Side-chain substitutions in a minibinder against an exonuclease

The target is an exonuclease from Pelagibaculum spongiae, possibly one domain of the protein: MALRLLLIDLECTCCDMQSIPRESMEMIEIGAVVGELSESQFKTIDICQLYIQPEDYPQLTAFCTELTGISQLQVDAAEKLPAVLLEFAKWLDEVRPQAWGSWGKFDLRHFTFEVESKRLENPLINLQHFNIKQLFSRIHKHRVGLARAVMMSKLEFVGRHHSGVDDARNIANILAHDLKLRQAVLKRAV

The starting binder has 65 residues: MDDFDDDDDDDFLDRFAQKFERLYIEAVDDGNDRRARLLERLLRLLQEGNPPKFARVFRRFVEAQ

Backbone model:
Amino acid sequence: MALRLLLIDLECTCCDMQSIPRESMEMIEIGAVVGELSESQFKTIDICQLYIQPEDYPQLTAFCTELTGISQLQVDAAEKLPAVLLEFAKWLDEVRPQAWGSWGKFDLRHFTFEVESKRLENPLINLQHFNIKQLFSRIHKHRVGLARAVMMSKLEFVGRHHSGVDDARNIANILAHDLKLRQAVLKRAV
Amino acid sequence: MDDFDDDDDDDFLDRFAQKFERLYIEAVDDGNDRRARLLERLLRLLQEGNPPKFARVFRRFVEAQ
């Protein structure tokens, strides 16, 4: 059995811990890796990295820049969400994933919320989602962030000064290393 | 617990914790003990759920750069 799996990590605007209402956060990077998942491997097919200019809060805070590593220059040079979603959708039509996953549920919930609240078409709407963090935590009996999961897997962490695409690559590397995790995803694929 | 709890706030806090854990690991790898100690404190404050104290310690972390 094989599954074409899309892995996504989002970066969003933020002000400080818990001070921004959910509706005020805006995506500023989509990092994506698509690959073929089987019991024997996870093999990367392609990657996609898209920066997004935030509309409601166009000026990044120092908190956001330090936490994400994304600069004001990068977002100022980027397209706004409607154009970025069209580009992302075009890439999805090329790579044709059957499902997607992320490290936790935040990426699913926020992508859905922001896209729908801005009245845009959701290109992920028909794809099954996997919370890879939850599956990892159940197998290894630890609730851990991505960086710690990479350490637990005895892998080298990709991307010292972070982008979302590097985080998506780190999830892919864990899947490539961890047979039980690959089996858990494949068992649940519809 | 096999599935999600129904609390969205855990996903939000987990996101920040993931980012600070990454920074912590980098500081340790770089041998930057001061930075590593501030990041460890920030991670503990995320777990405690104390936003005002977190904000004060985070300000010190940024200024120490």

The target's site combines acidic residues (Asp9, Glu11, Glu66, Asp167), nonpolar ones (Met25, Phe63, Leu67, Phe106) and basic ones (Lys105, Lys133, Arg143, Arg160). The binder, an acidic leading loop followed by three helices, meets it mainly through helix 1. All structures and binding outcomes here are computed, not measured. Each round makes two substitutions in the baseline, the best binder so far.

Round 1. What do F4Y in the leading loop and Q18N in helix 1 do?

Result: The design scores level with the baseline. Asn18 trades packing on target Gly145 for hydrogen bonds to the backbone of target Leu146 and Ala147, while binder Arg22 and Glu26 lose theirs to target His162. These changes may cancel. Tyr4 finds no steady partner.

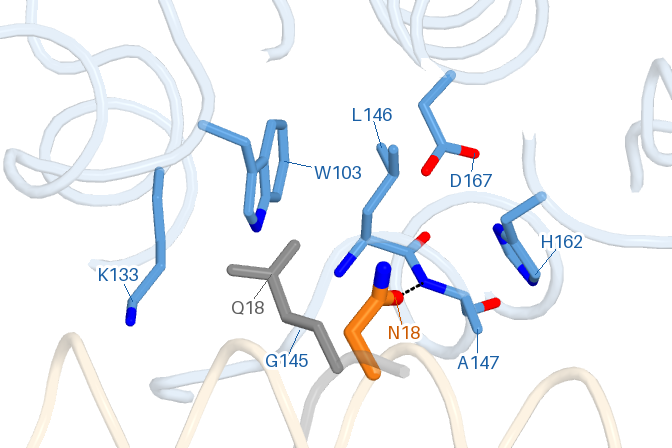
Q18N near target Gly145, Leu146 and Ala147, with the old side chain gray, the new one orange and target residues blue. Each close-up shows one of several predicted models, with close polar atoms joined by dashes; some don't hold up in repeat predictions, and the text doesn't count them.

Round 2. How do F16M in helix 1 and L45M in helix 2 fare?

Result: The modelled interface holds steady. Met16 gives up the ring's contact with target Cys14 but still covers Phe63 and Leu67, so a flexible nonpolar chain seems adequate here. Position 45 has no lasting target contact either way.

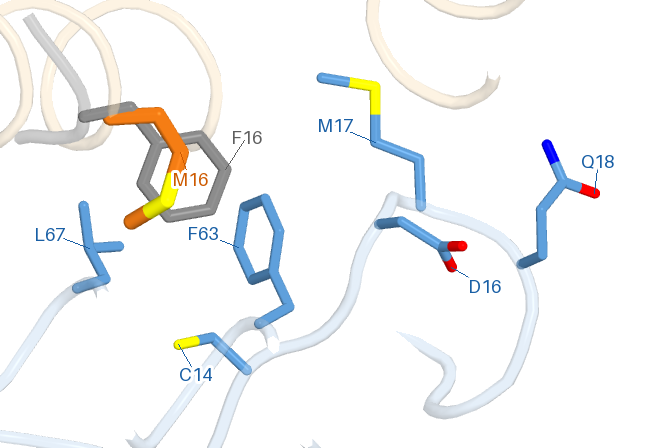
F16M beside target Cys14, Phe63 and Leu67.

Round 3. What follows from D7S in the loop and D14N in helix 1?

Result: Predicted binding is essentially unchanged. Neutral Asn14 loses the salt bridge to target Lys133, and Ser7 loses a glancing contact with target Arg109. Neither charge appears essential.

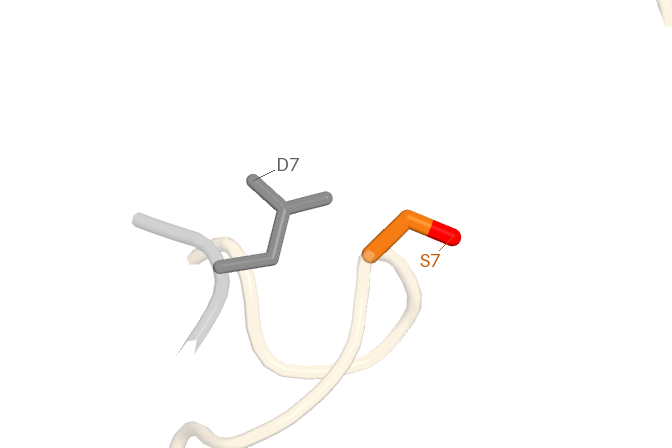
D7S, with the old binder laid onto the new pose and no target residue close enough to draw.

Round 4. What about R15W and E21Q, both in helix 1?

Result: The pair outperforms the baseline in silico and is carried forward. Arg15 formed a salt bridge with target Glu11. Trp15 gives that up, keeps the hydrogen bond to the target's Leu10 backbone and the packing on Phe106, and spreads across Glu11, Cys12, Cys14, Met25 and Leu67. Gln21 loses a salt bridge to target Arg148. The broad indole ring filling a largely nonpolar pocket is the likely benefit, though neither substitution is tested alone.

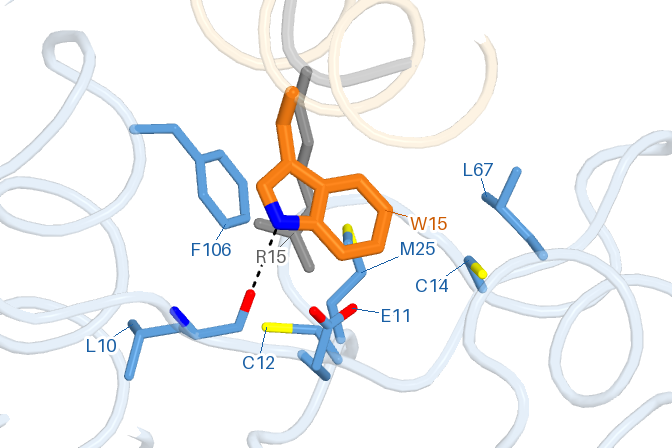
R15W among target Leu10, Glu11, Cys12, Cys14, Met25, Leu67 and Phe106.

Round 5. What happens with F4W in the loop and D11P in helix 1?

Result: The score barely moves. Trp4 touches only Arg138 of the target, where Phe4 also reached Ser137 and Arg143. Pro11 still rests on target Lys105 and Phe106, and replaces the salt bridge to Arg109 with packing. The baseline stays.

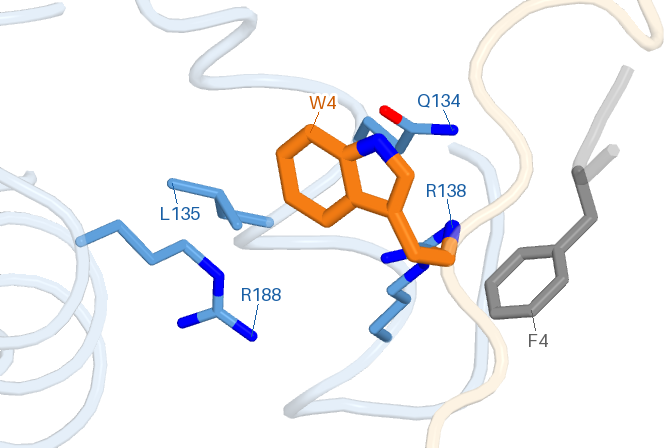
F4W near target Gln134 and Arg138, with the old binder laid onto the new pose.

Round 6. How does helix 1 respond to F12I and R22K?

Result: The variant ties with the baseline in silico. Lys22 keeps the salt bridge to target Asp167 and the packing on Phe157, but drops the links to Glu11, Leu67 and His162. Retaining the positive charge may be enough. Ile12 stays against the target's Arg22 and swaps target Met25 for Phe106.

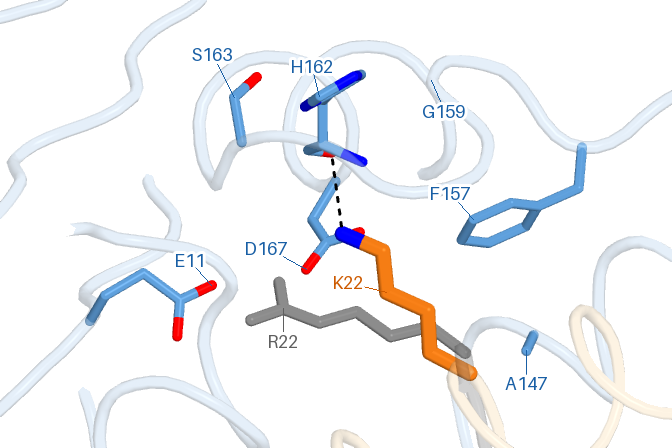
R22K near target Glu11, Phe157, His162 and Asp167.

Round 7. What does F4W do alongside L13V in helix 1?

Result: The design is neither superior nor inferior by the score. Trp4 has no stable target contact this time, and neither does position 13, before or after. The loop's aromatic packing seems to count for little.

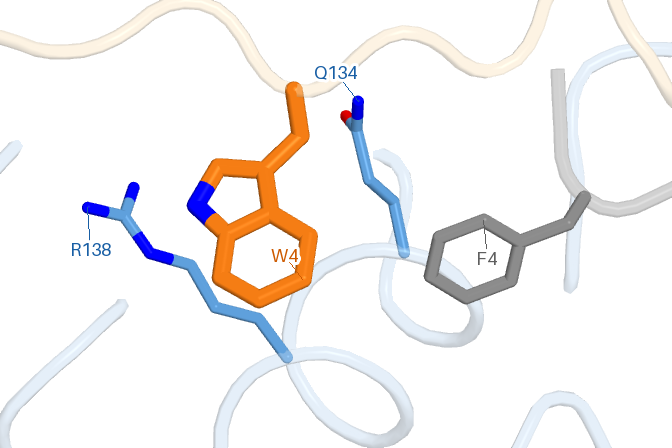
F4W near target Gln134 and Arg138, with the old binder overlaid on the new pose.

Round 8. What comes of W15K and L23K in helix 1?

Result: The modelled interface deteriorates. Lys15 forms salt bridges with target Asp9 and Asp107, but gives up the ring's packing on Glu11, Cys12, Cys14, Met25 and Leu67. Lys23 keeps leucine's contacts and adds a salt bridge to target Glu66. Together with round 4, this suggests that filling the pocket at position 15 is worth more than pairing charges, although Lys23 may share the cost.

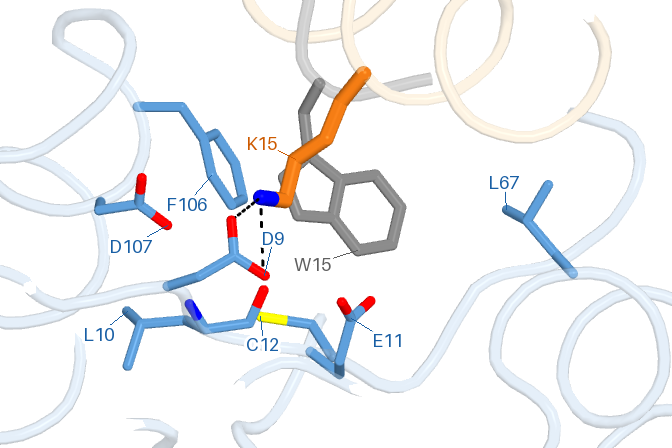
W15K among target Asp9, Leu10, Glu11, Phe106 and Asp107.

Round 9. How do A55S and V62M in helix 3 compare?

Result: This design is predicted to bind more tightly and becomes the baseline. Neither original residue held a steady contact with the target. Now the Ser55 hydroxyl hydrogen-bonds to target Asp16, and the longer Met62 reaches target Glu66. Either could explain the gain, which comes despite a few lost contacts along helix 1.

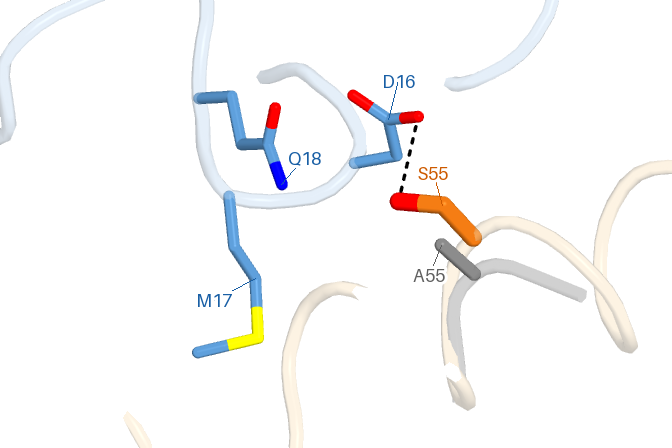
A55S beside target Asp16, Met17 and Gln18.

Round 10. What is the effect of D6T in the loop with D11A in helix 1?

Result: The pair scores below the baseline. Thr6 loses the salt bridge to target Lys105. Ala11 still lies against target Lys105 and Phe106 but cannot pair with Arg109. Removing both acids from this basic patch may be the cost, since other rounds tolerate replacing one.

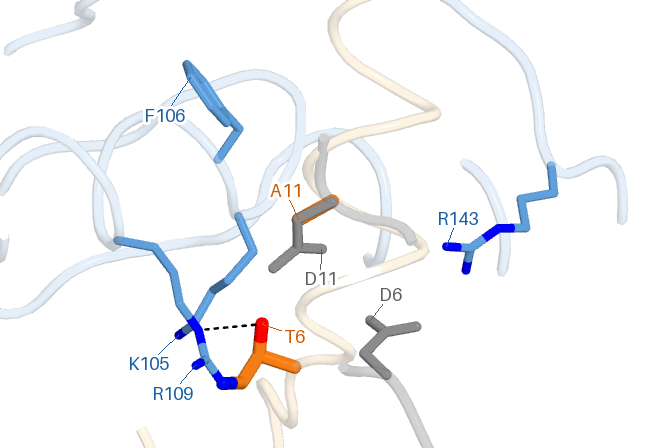
D11A and D6T near target Lys105, Phe106, Arg109 and Arg143.

Round 11. Where do F16Y and R22Y in helix 1 lead?

Result: The variant underperforms in silico. Tyr16 keeps phenylalanine's packing and adds a hydrogen bond to the backbone of target Cys15. Tyr22 lies against target Ala147, Phe157 and His162 and hydrogen-bonds to Asp167, but the salt bridges to Glu11 and Asp167 are gone. The missing charge is a plausible cause.

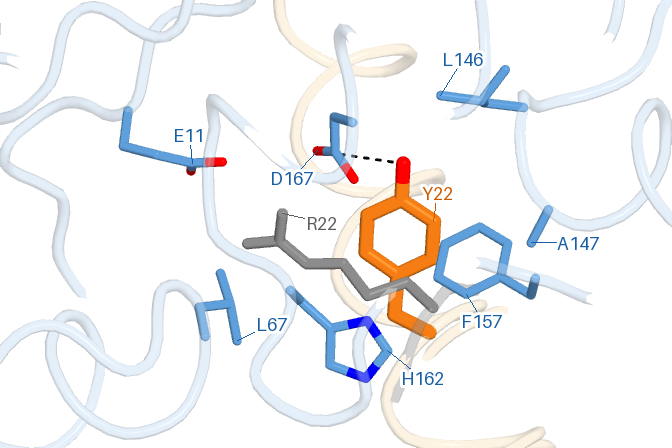
R22Y among target Glu11, Ala147, Phe157, His162 and Asp167.

Round 12. What about R22A in helix 1 with P52H in helix 3?

Result: Predicted binding is far weaker. Ala22 touches target Phe157 and His162 but offers nothing to the acids Glu11 and Asp167. Position 52 stays clear of the target, which points to the lost arginine, although replacing a proline could also affect the binder's fold.

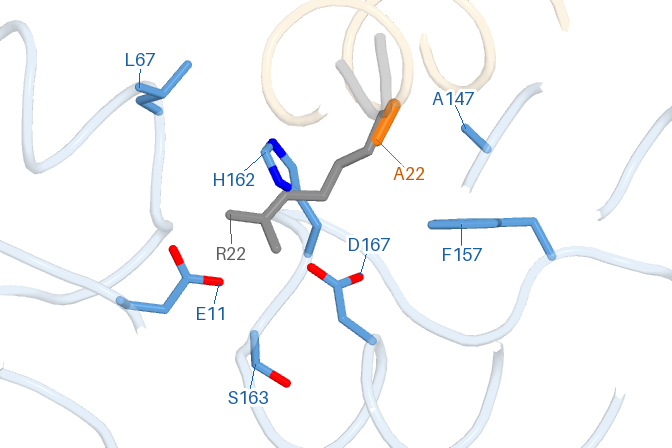
R22A near target Glu11, Phe157, His162 and Asp167.

Round 13. How do K19Q and D30P in helix 1 fare?

Result: The design scores far below the baseline, and its placement is too uncertain to read contacts from. In the baseline, Lys19 forms salt bridges with target Asp9, Glu11 and Asp167, and Asp30 pairs with target Arg160. Both charges are removed, and proline may also distort the helix, so the cause remains open.

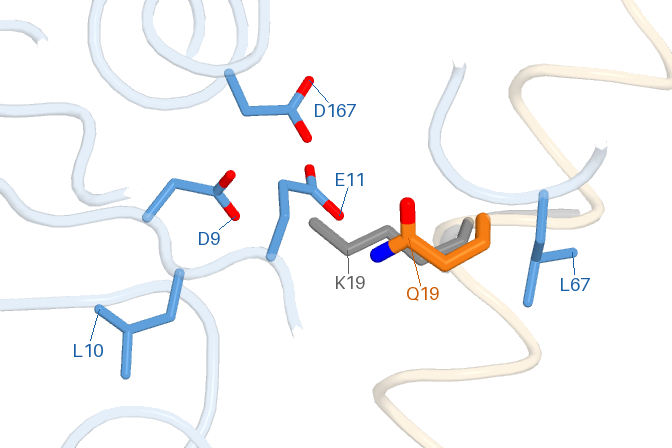
K19Q with target Asp9, Glu11, Leu67 and Asp167.

Round 14. What do R22Q in helix 1 and P51S in helix 3 bring?

Result: The modelled interface deteriorates sharply. Gln22 hydrogen-bonds to target His162 and Asp167 but forms no salt bridge, while Ser51 only grazes target Met17. Every design with a neutral residue at position 22 has fallen behind, whereas the lysine version held level. That suggests a need for charge, though each had a second substitution.

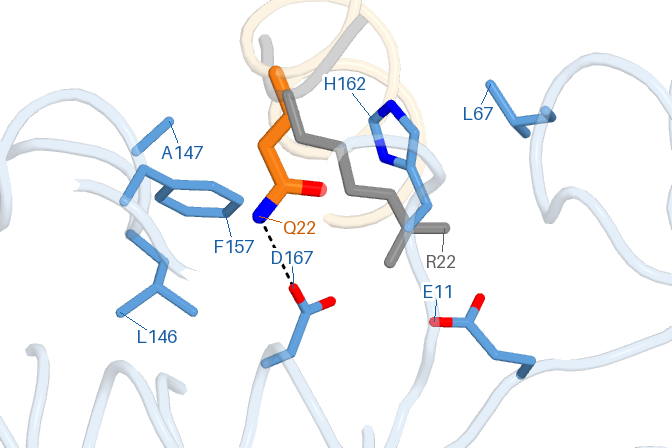
R22Q near target Glu11, Phe157, His162 and Asp167.

Round 15. What happens with D6F and D8G in the loop?

Result: The score is about the same. Phe6 loses the salt bridge to target Lys105, which Gly8 merely brushes. Binder Asp7 picks up a salt bridge to target Arg143, so the loop may compensate by presenting another acid.

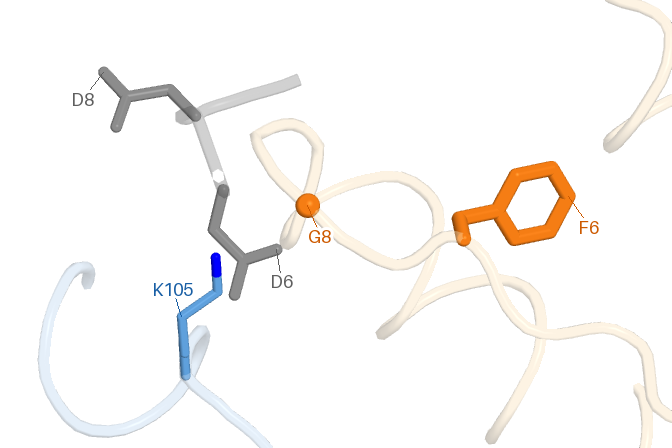
D6F and D8G near target Lys105, with the old binder laid onto the new pose.

Round 16. How does D11P in helix 1 do with Q65K at the C terminus?

Result: The pair is superior by the score and is adopted. Lys65 turns a hydrogen bond with target Glu66 into a salt bridge. Pro11, a residue suited to the start of a helix, loses the bridge to target Arg109 but stays on Lys105 and Phe106. Binder Asp9 also gains a bridge to target Lys133. D11P brought no gain in round 5, which hints at Lys65, but the background and partner substitution differ.

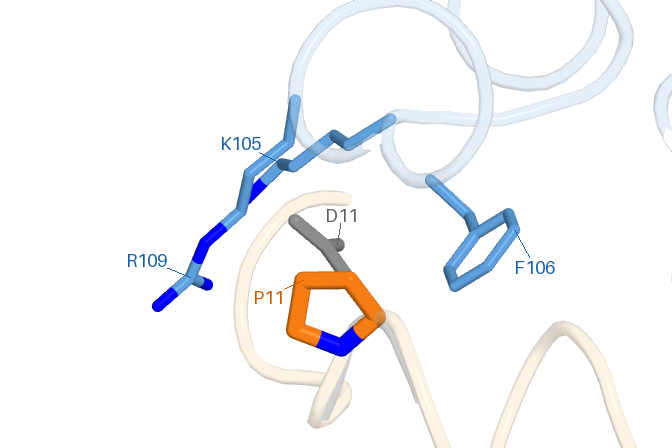
D11P beside target Lys105, Phe106 and Arg109.

Round 17. What results from D6R and D9I in the loop?

Result: The design is predicted to bind more weakly. In this baseline, binder Asp6 hydrogen-bonds to target Gln134, and binder Asp9 pairs with target Lys133 and Arg143. Arg6 only skims Gln134 and Arg143, and Ile9 just packs on Arg143. Making the loop less negative probably suits this basic surface poorly.

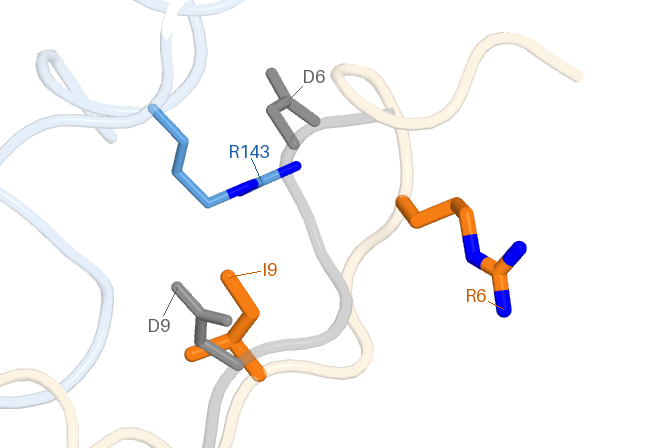
D6R and D9I near target Arg143, with the old binder laid onto the new pose.

The best design comes from round 16 and carries D11P, R15W, E21Q, A55S, V62M and Q65K. It scores far above the starting binder, with a confidently predicted interface: MDDFDDDDDDPFLDWFAQKFQRLYIEAVDDGNDRRARLLERLLRLLQEGNPPKFSRVFRRFMEAK

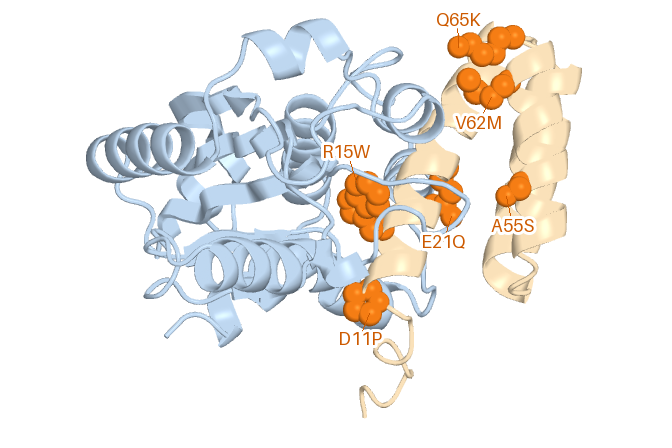
The final complex, with the target pale blue, the binder pale orange and side chains that differ from the start as orange spheres.

For this target, the predictions favor a first helix that combines bulk with positive charge. Binder position 15 does best with tryptophan, filling the pocket around target Cys12, Met25 and Phe106. Nonpolar side chains at 16 and 20 cover target Phe63 and Leu67. Arginine or lysine at 22 and, less certainly, lysine at 19 meet the target's acidic cluster around Glu11 and Asp167.

At the edges, the predictions favor Ser55 facing target Asp16, Met62 and Lys65 facing target Glu66, and an acidic loop along the target's basic patch. They argue against a neutral residue at 22, lysine in place of Trp15, losing the charges at 19 and 30 together, and removing Asp6 along with Asp9 or Asp11.